# Side-chain swaps in a minibinder against a Eubacteriales regulator

The binder covered a mostly helical surface of its target, a predicted transcriptional regulator from Eubacteriales. Leucine, isoleucine and phenylalanine side chains made much of this surface hydrophobic, with lysines and other polar residues alongside them.

Target sequence: MTDVLKALSDPHRQSILKMLAHQEMGACEIIHSIGLSQPAVSHHLKILRQARLITSQKQGKMVFYSLNKSGLKNFFNQINCFLHELSCFNDAMPRPSQLRQNPDLCESLGFKAEVCEKEV

Starting binder, 70 residues in three helices: SPAMDAFAANADRLIALRDGKLPRPLTKAEVRDTIKAAQAAQLEIFKMLFPDPKSIEELERKQRLVLANN

Predicted complex (target, then binder):
């Protein structure tokens, strides 16, 4: 979660994600659209890729980028888990056994079904 | 965009809250308000990336469960 939050904290990286939400783009198209130097855009794309927010595919000399939709959905689930923890500010975070006693909550927070189904 | 800027600001605040690095403790009401602000920004970014109504409704349902405690 922290690496994704840091990746999203830069306005240029946010702009890249917004453009990729519409369509996949080649590296040259992204560089031209952002108006930064090639090394600066390549650095931003590396950060986004390392945070698993985008994927790349090489086609000859060109690299094409698209949103990592599953990585983004996992990030949103991690946010929901974190926000639930904060909502219990004066309470201890529910232990895994307490979450398994409430499987609907456990699954809604994005835990795997096998975690939510096993009483421990 | 304004939604992305709001998300970035809330993200920094949320990290500081998690790590206990805020200058003072937050009240229960301030924590709840921070969560609601984060959820509003989360939803706006989510709608931009996943405009499908079913996905949006699923996130909204999960957001209600985040605050449905005690």
């Amino acid at each position: 979660m922290t690496d994704v939050l840091k990746a999203l904290s830069d306005p240029h990286r946010q702009s890249i994600l917004k453009m990729l939400a519409h369509q996949e783009m080649g590296a040259c198209e992204i560089i031209h659209s952002i108006g930064l130097s090639q090394p600066a855009v390549s650095h931003h794309l590396k950060i986004l890729r390392q945070a698993r927010l985008i994927t790349s595919q090489k086609q000859g000399k060109m690299v094409f980028y698209s949103l990592n939709k599953s990585g983004l959905k996992n990030f949103f689930n991690q946010i929901n888990c974190f926000l639930h923890e904060l909502s219990c500010f004066n309470d201890a975070m529910p232990r895994p056994s307490q979450l398994r006693q409430n499987p609907d909550l456990c699954e809604s927070l994005g835990f795997k079904a096998e975690v939510c189904e096993k009483e421990v | 965009s304004p939604a992305m800027d709001a998300f970035a600001a809330n993200a920094d605040r949320l990290i500081a809250l998690r790590d206990g690095k805020l200058p003072r403790p937050l009240t229960k009401a301030e924590v709840r308000d921070t969560i609601k602000a984060a959820q509003a920004a989360q939803l706006e970014i989510f709608k931009m990336l996943f405009p499908d109504p079913k996905s949006i409704e699923e996130l909204e349902r999960k957001q209600r469960l985040v605050l449905a405690n005690n």

All structures and binding effects described here came from computational prediction, not from laboratory measurement. A script chose the swaps, and each variant was built from the best design so far and compared with it.

## 1. V31D and F46W

Both swaps lay in binder helix 2, where V31 had grazed target L86 and F46 had rested on target F76. With the pair, the predicted hold on the target loosened sharply. The variant could not be placed reliably. A charge near hydrophobic surface or an oversized ring could have been responsible.

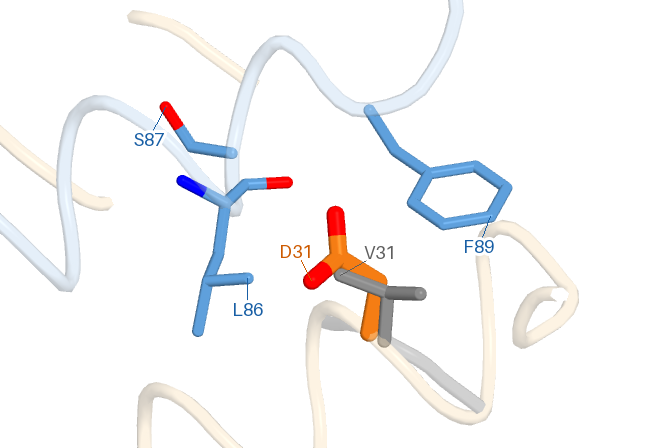
V31D overlaid on the earlier pose near target L86, S87 and F89, with the old side chain gray, the new one orange and target residues blue. Dashes in these pictures mark polar contacts in a single prediction; the text counts only contacts that most of the models share.

## 2. F46L

Leucine replaced the helix 2 ring that had lain against target F76. Due to this swap, the modelled interaction was severely undermined. L46 still met target F76, but the binder shifted, its Q42 and L49 left that ring, and its F7 left target I79. In this background, the larger side chain may have supported the surrounding packing.

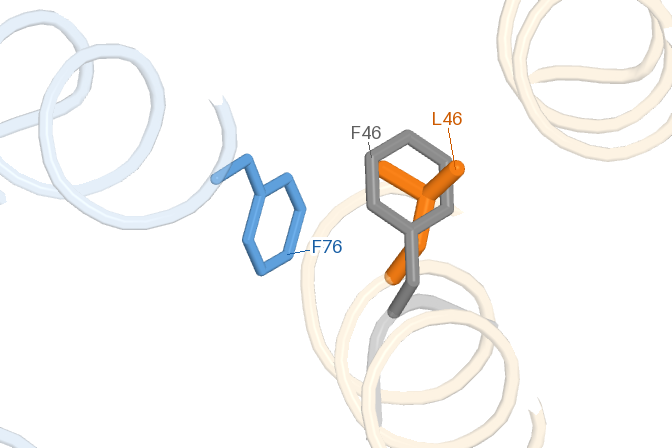
F46L beside target F76.

## 3. L14F and I45V

In helix 1, L14 had touched target F82 and L86, while I45 in helix 2 had only brushed target F76. The model suggested that the swaps greatly hindered recognition of the target. No dependable pose emerged, so crowding at position 14 and lost bulk at position 45 remained equally tentative explanations.

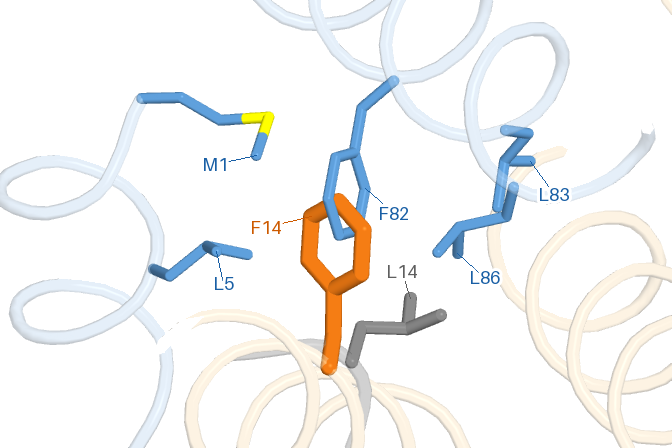
L14F overlaid on the earlier pose among target M1, L5, F82, L83 and L86.

## 4. L14V and V66S

This variant shortened L14, the neighbour of target F82 and L86. It also replaced V66 in helix 3, which had nestled against target N80, L83 and H84 and made backbone hydrogen bonds to H84 and S87. The computed verdict was that binding worsened. In a shifted pose, V14 kept only target F82 and S66 had no lasting partner, suggesting lost hydrophobic packing at either or both sites.

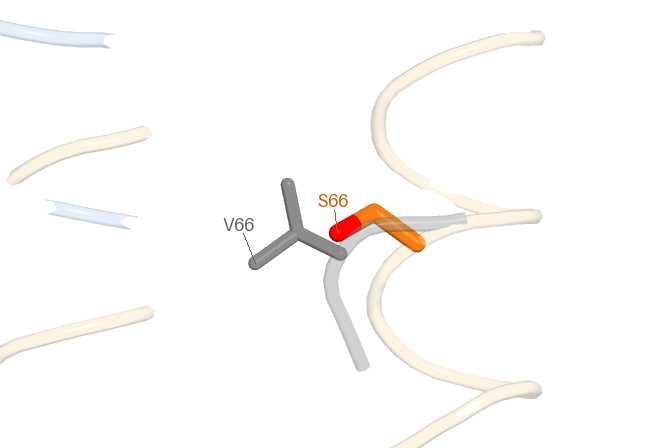
V66S, with no target residue near enough to be drawn.

## 5. F50D

F50, in the loop after helix 2, had spread across target K69, L72, K73 and F76. With aspartate there, the binder's predicted hold loosened. D50 formed a salt bridge to target K69, but the binder moved, parting its A38 from target L83 and its L49 from target F76. Here the charge pair apparently did not make up for the lost packing.

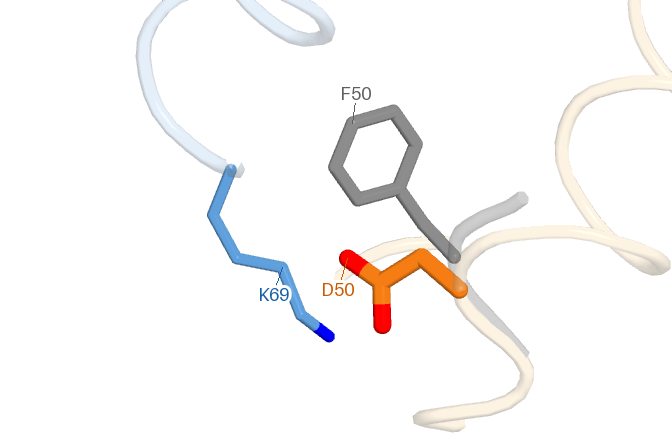
F50D beside target K69.

## 6. S1R

The binder's first residue, a serine with no consistent target contact, became arginine. The modelled interaction was essentially undisturbed by the swap. R1 reached target Q14, but a contact from a presumably mobile chain end may have been worth little.

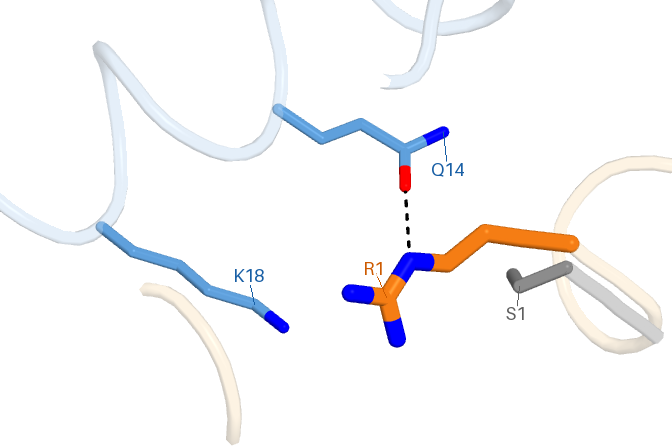
S1R near target Q14 and K18.

## 7. L14I and R18V

In helix 1, L14 and R18 had both leaned on target F82, and L14 also on target L86. The model suggested that these swaps hindered recognition, so the starting design remained the best so far. Both new residues kept target F82, with I14 adding target L5 and V18 target M1. However, I14 missed target L86, and the shifted binder lost contacts at its I35, M48 and L49. Beta-branched side chains may have fitted this helix poorly.

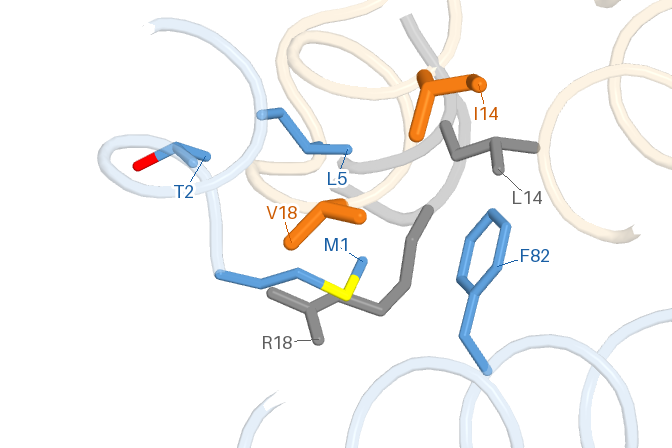
L14I and R18V with target M1, T2, L5 and F82.

## 8. L17F and F50D

Binder L17 in helix 1 had only skimmed target F89, whereas loop residue F50 had covered target K69, L72, K73 and F76. The computed verdict was improved binding, and both swaps were carried forward. F17 settled against target L86, and D50 formed a salt bridge with target K69. In the shifted pose, binder D5 hydrogen-bonded to target Q14 and binder F46 reached target L72 and K73. Because F50D alone had fared worse, the gain pointed to L17F, whose ring probably extended the hydrophobic interface.

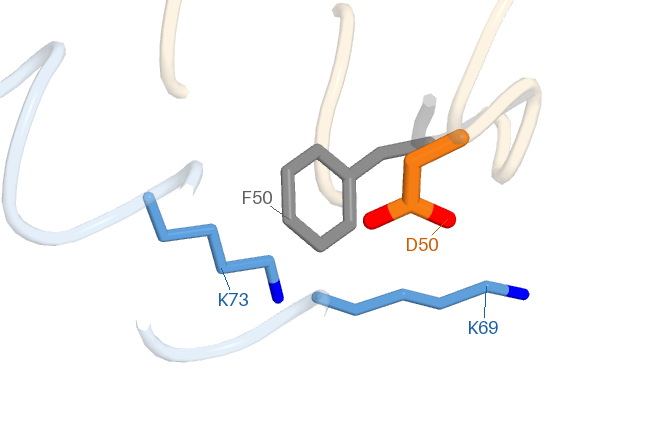
F50D with target K69 and K73.

## 9. R18G and N70E

R18 in helix 1 had lain along target F82, and the binder's terminal N70 had scarcely reached target S87. With these swaps, the predicted hold loosened greatly. G18 only grazed target F89, E70 found no stable partner, and the binder shifted, losing the hydrogen bond from its D5 to target Q14. Glycine may have removed packing and destabilised the helix, though its effect was not separated from that of N70E.

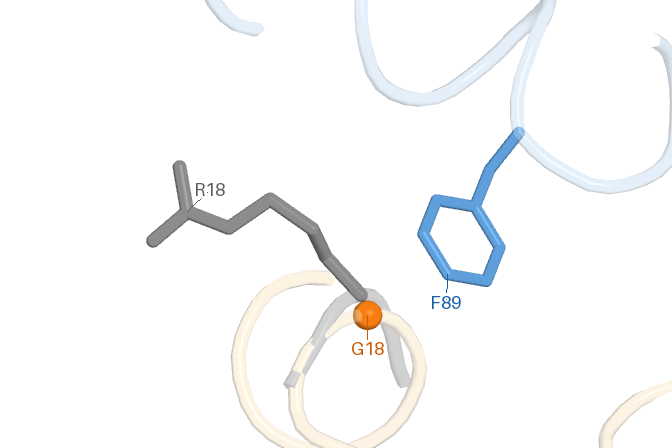
R18G near target F89.

## 10. A11I

Isoleucine replaced a helix 1 alanine that had touched target L5. Due to this swap, the modelled interaction was reinforced, and the variant became the best design so far. I11 kept target L5 and added target I79, although binder F46 lost target L72. The larger side chain probably filled hydrophobic space that a methyl group had left open.

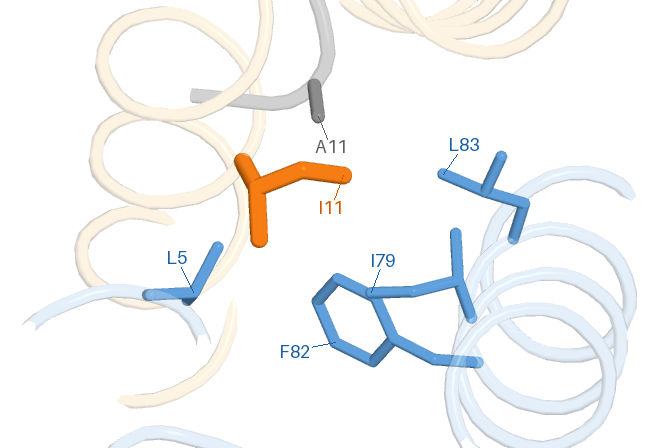
A11I among target L5, I79, F82 and L83.

## 11. M4N and I35W

M4 in helix 1 had contacted target Q14, and I35 in helix 2 had fitted against target L83, L86 and S87. The model suggested that the pair strongly hindered recognition. It gave no trustworthy placement of the binder. Tryptophan may have been too large for its site, but a cost from M4N could not be excluded.

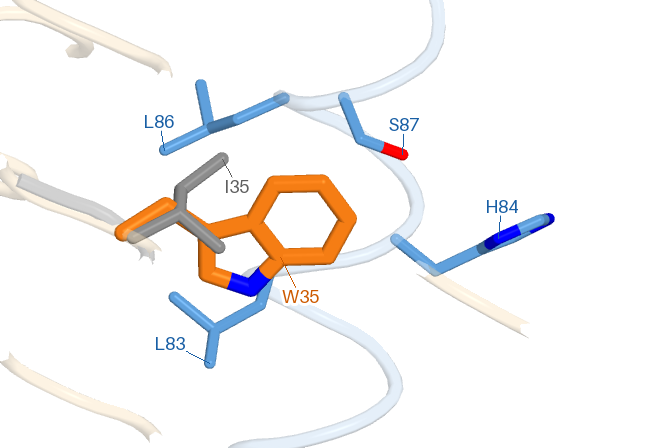
I35W overlaid on the earlier pose beside target L83, H84, L86 and S87.

## 12. R18L and K28L

Leucines replaced R18 in helix 1, which had met target F82, and K28 in helix 2, which had met target N90. The verdict on predicted binding was that it worsened. L18 contacted target F82, L86, P94 and L99, but binder F17 lost target L86, and L28 only brushed target F89, N90 and M93. L18 may have competed with its neighbour F17, or the lysine may have been missed.

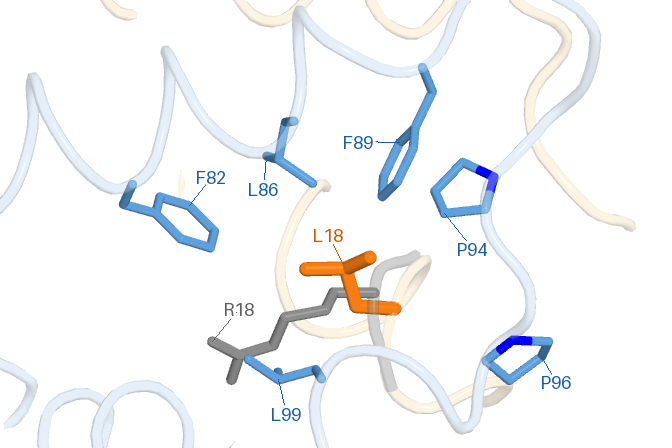
R18L with target F82, L86, F89, P94, P96 and L99.

## 13. R18K

Lysine replaced the helix 1 arginine next to target F82. With this swap, the predicted hold was about unchanged, and arginine stayed. The lysine touched target L86 instead, and binder F46 regained target L72. Either long, positively charged side chain seemed to serve here.

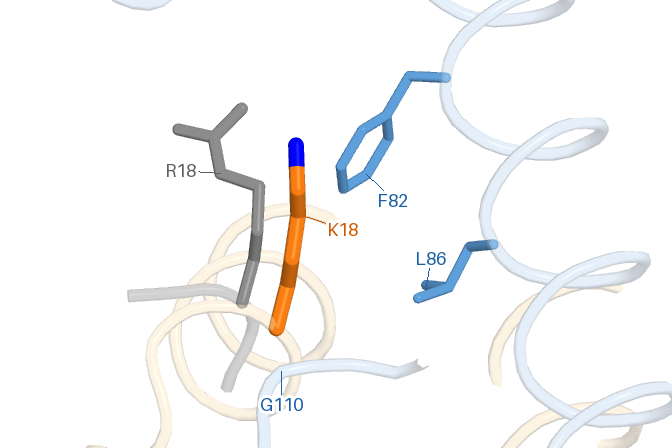
R18K with target F82, L86 and G110.

## 14. I15K and D50F

I15 in helix 1 had touched target M1 and F82, while loop residue D50 now had salt bridges to target K69 and K73. The swaps left the modelled interaction largely undisturbed and were not kept. K15 retained target F82 and hydrogen-bonded to target T2, while F50 lay against target K69, L72 and K73. Binder D5 lost its bond to target Q14, and gains and losses may have cancelled.

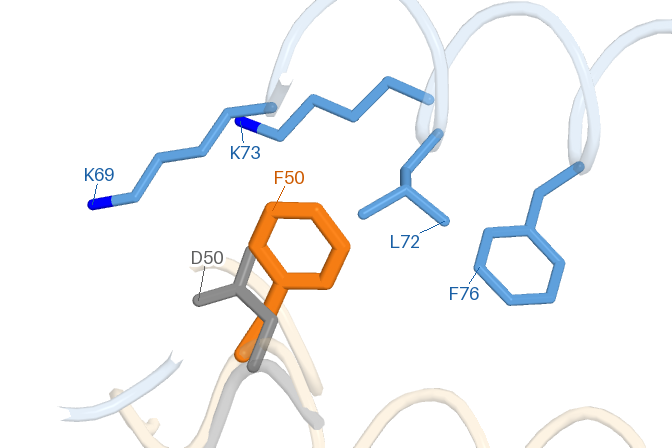
D50F with target K69, L72, K73 and F76.

## 15. I11V

This swap trimmed the helix 1 isoleucine that spanned target L5 and I79. The model suggested no appreciable effect on recognition, and I11 stayed. V11 reached the same target residues, so valine was apparently large enough for this space.

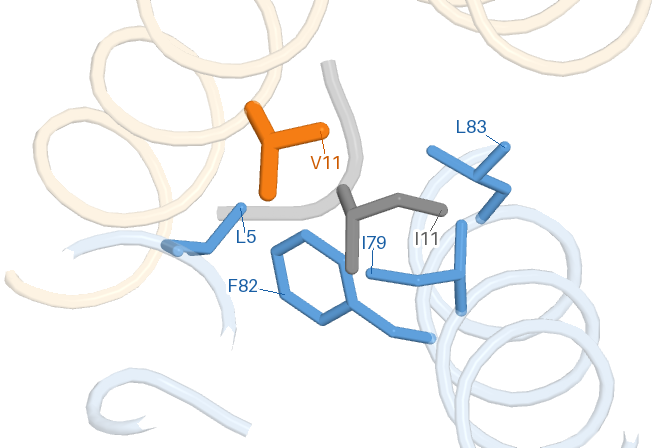
I11V among target L5, I79, F82 and L83.

## 16. F17S

Serine replaced the helix 1 ring that had rested on target L86. The computed verdict was much worse binding. S17 made no persistent contact and the binder shifted. Helix 2 gained contacts, but binder F7 lost target F75 and F76, and binder I11 lost target I79. The ring probably helped to seat helix 1 as a whole.

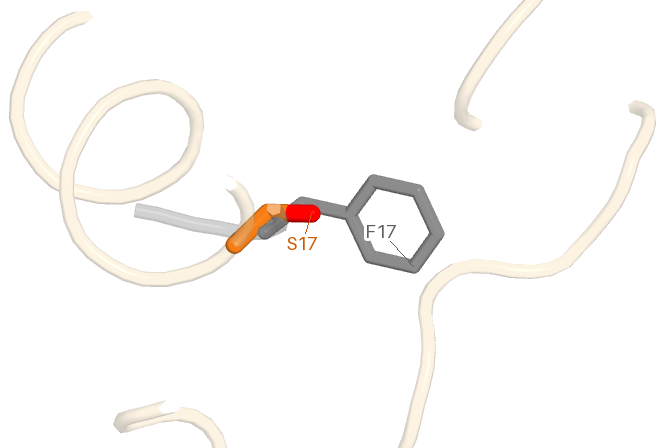
F17S, with no target residue near enough to be drawn.

## 17. M4D

M4, early in helix 1, had lain against target Q14. With aspartate in its place, the predicted hold loosened. D4 still touched target Q14, but binder D5 lost its hydrogen bond to that residue, and binder F7 and F46 lost target F76 and K73, respectively. Adjacent negative charges may have disturbed this end of the helix.

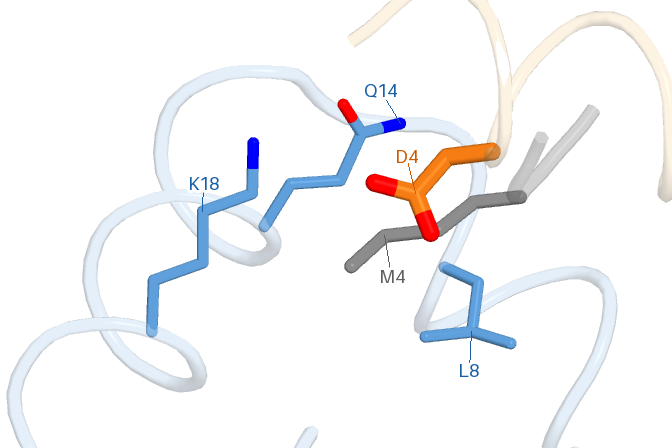
M4D near target L8, Q14 and K18.

## 18. A8N and F46L

A8 in helix 1 had made only glancing contact with target L5 and S9, and F46 in helix 2 had pressed against target K73 and F76. Due to these swaps, the modelled interaction was reinforced, and both were kept. N8 hydrogen-bonded to the backbone of target L8. L46 retained target F76, which gained binder L59 as a partner and lost binder F7. The new hydrogen bond was a plausible source of the gain, since F46L alone had fared far worse. That test used a different background, however, so neither swap could be credited separately.

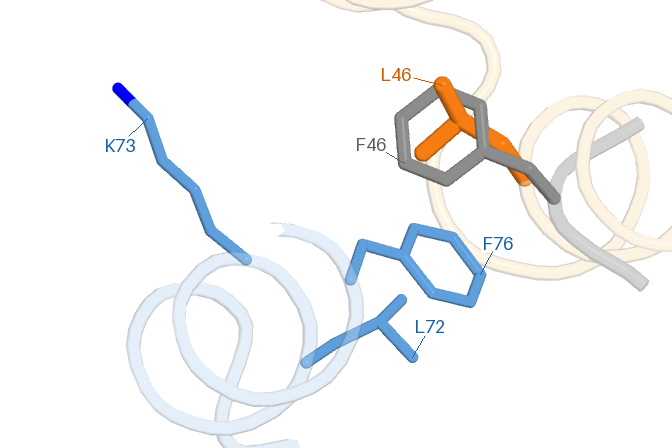
F46L with target L72, K73 and F76.

## The best design and what the target favored

Variant 18 was the best design overall, with far better predicted binding than the start. It carried A8N, A11I, L17F, F46L and F50D, and its interface was modelled with confidence.

Final sequence: SPAMDAFNANIDRLIAFRDGKLPRPLTKAEVRDTIKAAQAAQLEILKMLDPDPKSIEELERKQRLVLANN

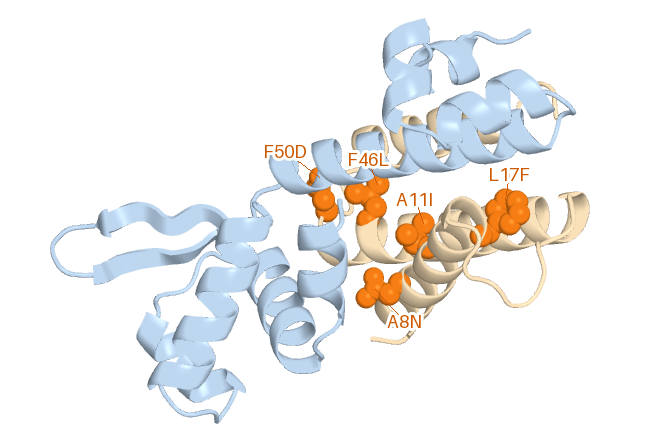
The final complex, with the target pale blue, the binder pale orange and side chains that differ from the start as orange spheres.

The predictions favored a continuous hydrophobic face on binder helix 1. F7 covered target L5, L8, F75 and I79, and isoleucine or valine at position 11 spanned target L5 and I79. Leucine at 14 met target F82 and L86, and phenylalanine at 17 met target L86 and F89. A long, positive side chain suited position 18. On the other helices, binder I35 and V66 flanked target L83, while binder Q42, I45, L46 and L59 gathered around target F76.

Around this core, the favored design matched polar groups. Binder D5, N8, Q42 and K62 hydrogen-bonded to target Q14, the L8 backbone, N80 and N77, respectively. Binder K28, D50 and E58 formed salt bridges with target D91, K69 and K73, in that order. Most of these pairings were not tested individually, and leucine at 46 and aspartate at 50 were favored only in company with other swaps.

The predictions argued against serine at binder position 17 and aspartate at position 4. Less certainly, because the swaps came in pairs, they disfavored replacing binder L14, putting glycine, valine or leucine at 18, introducing tryptophan at 35 or 46, and making 31 or 66 polar. Overall, they favored hydrophobic side chains sized to fill the available space without displacing their neighbours, bordered by complementary polar groups.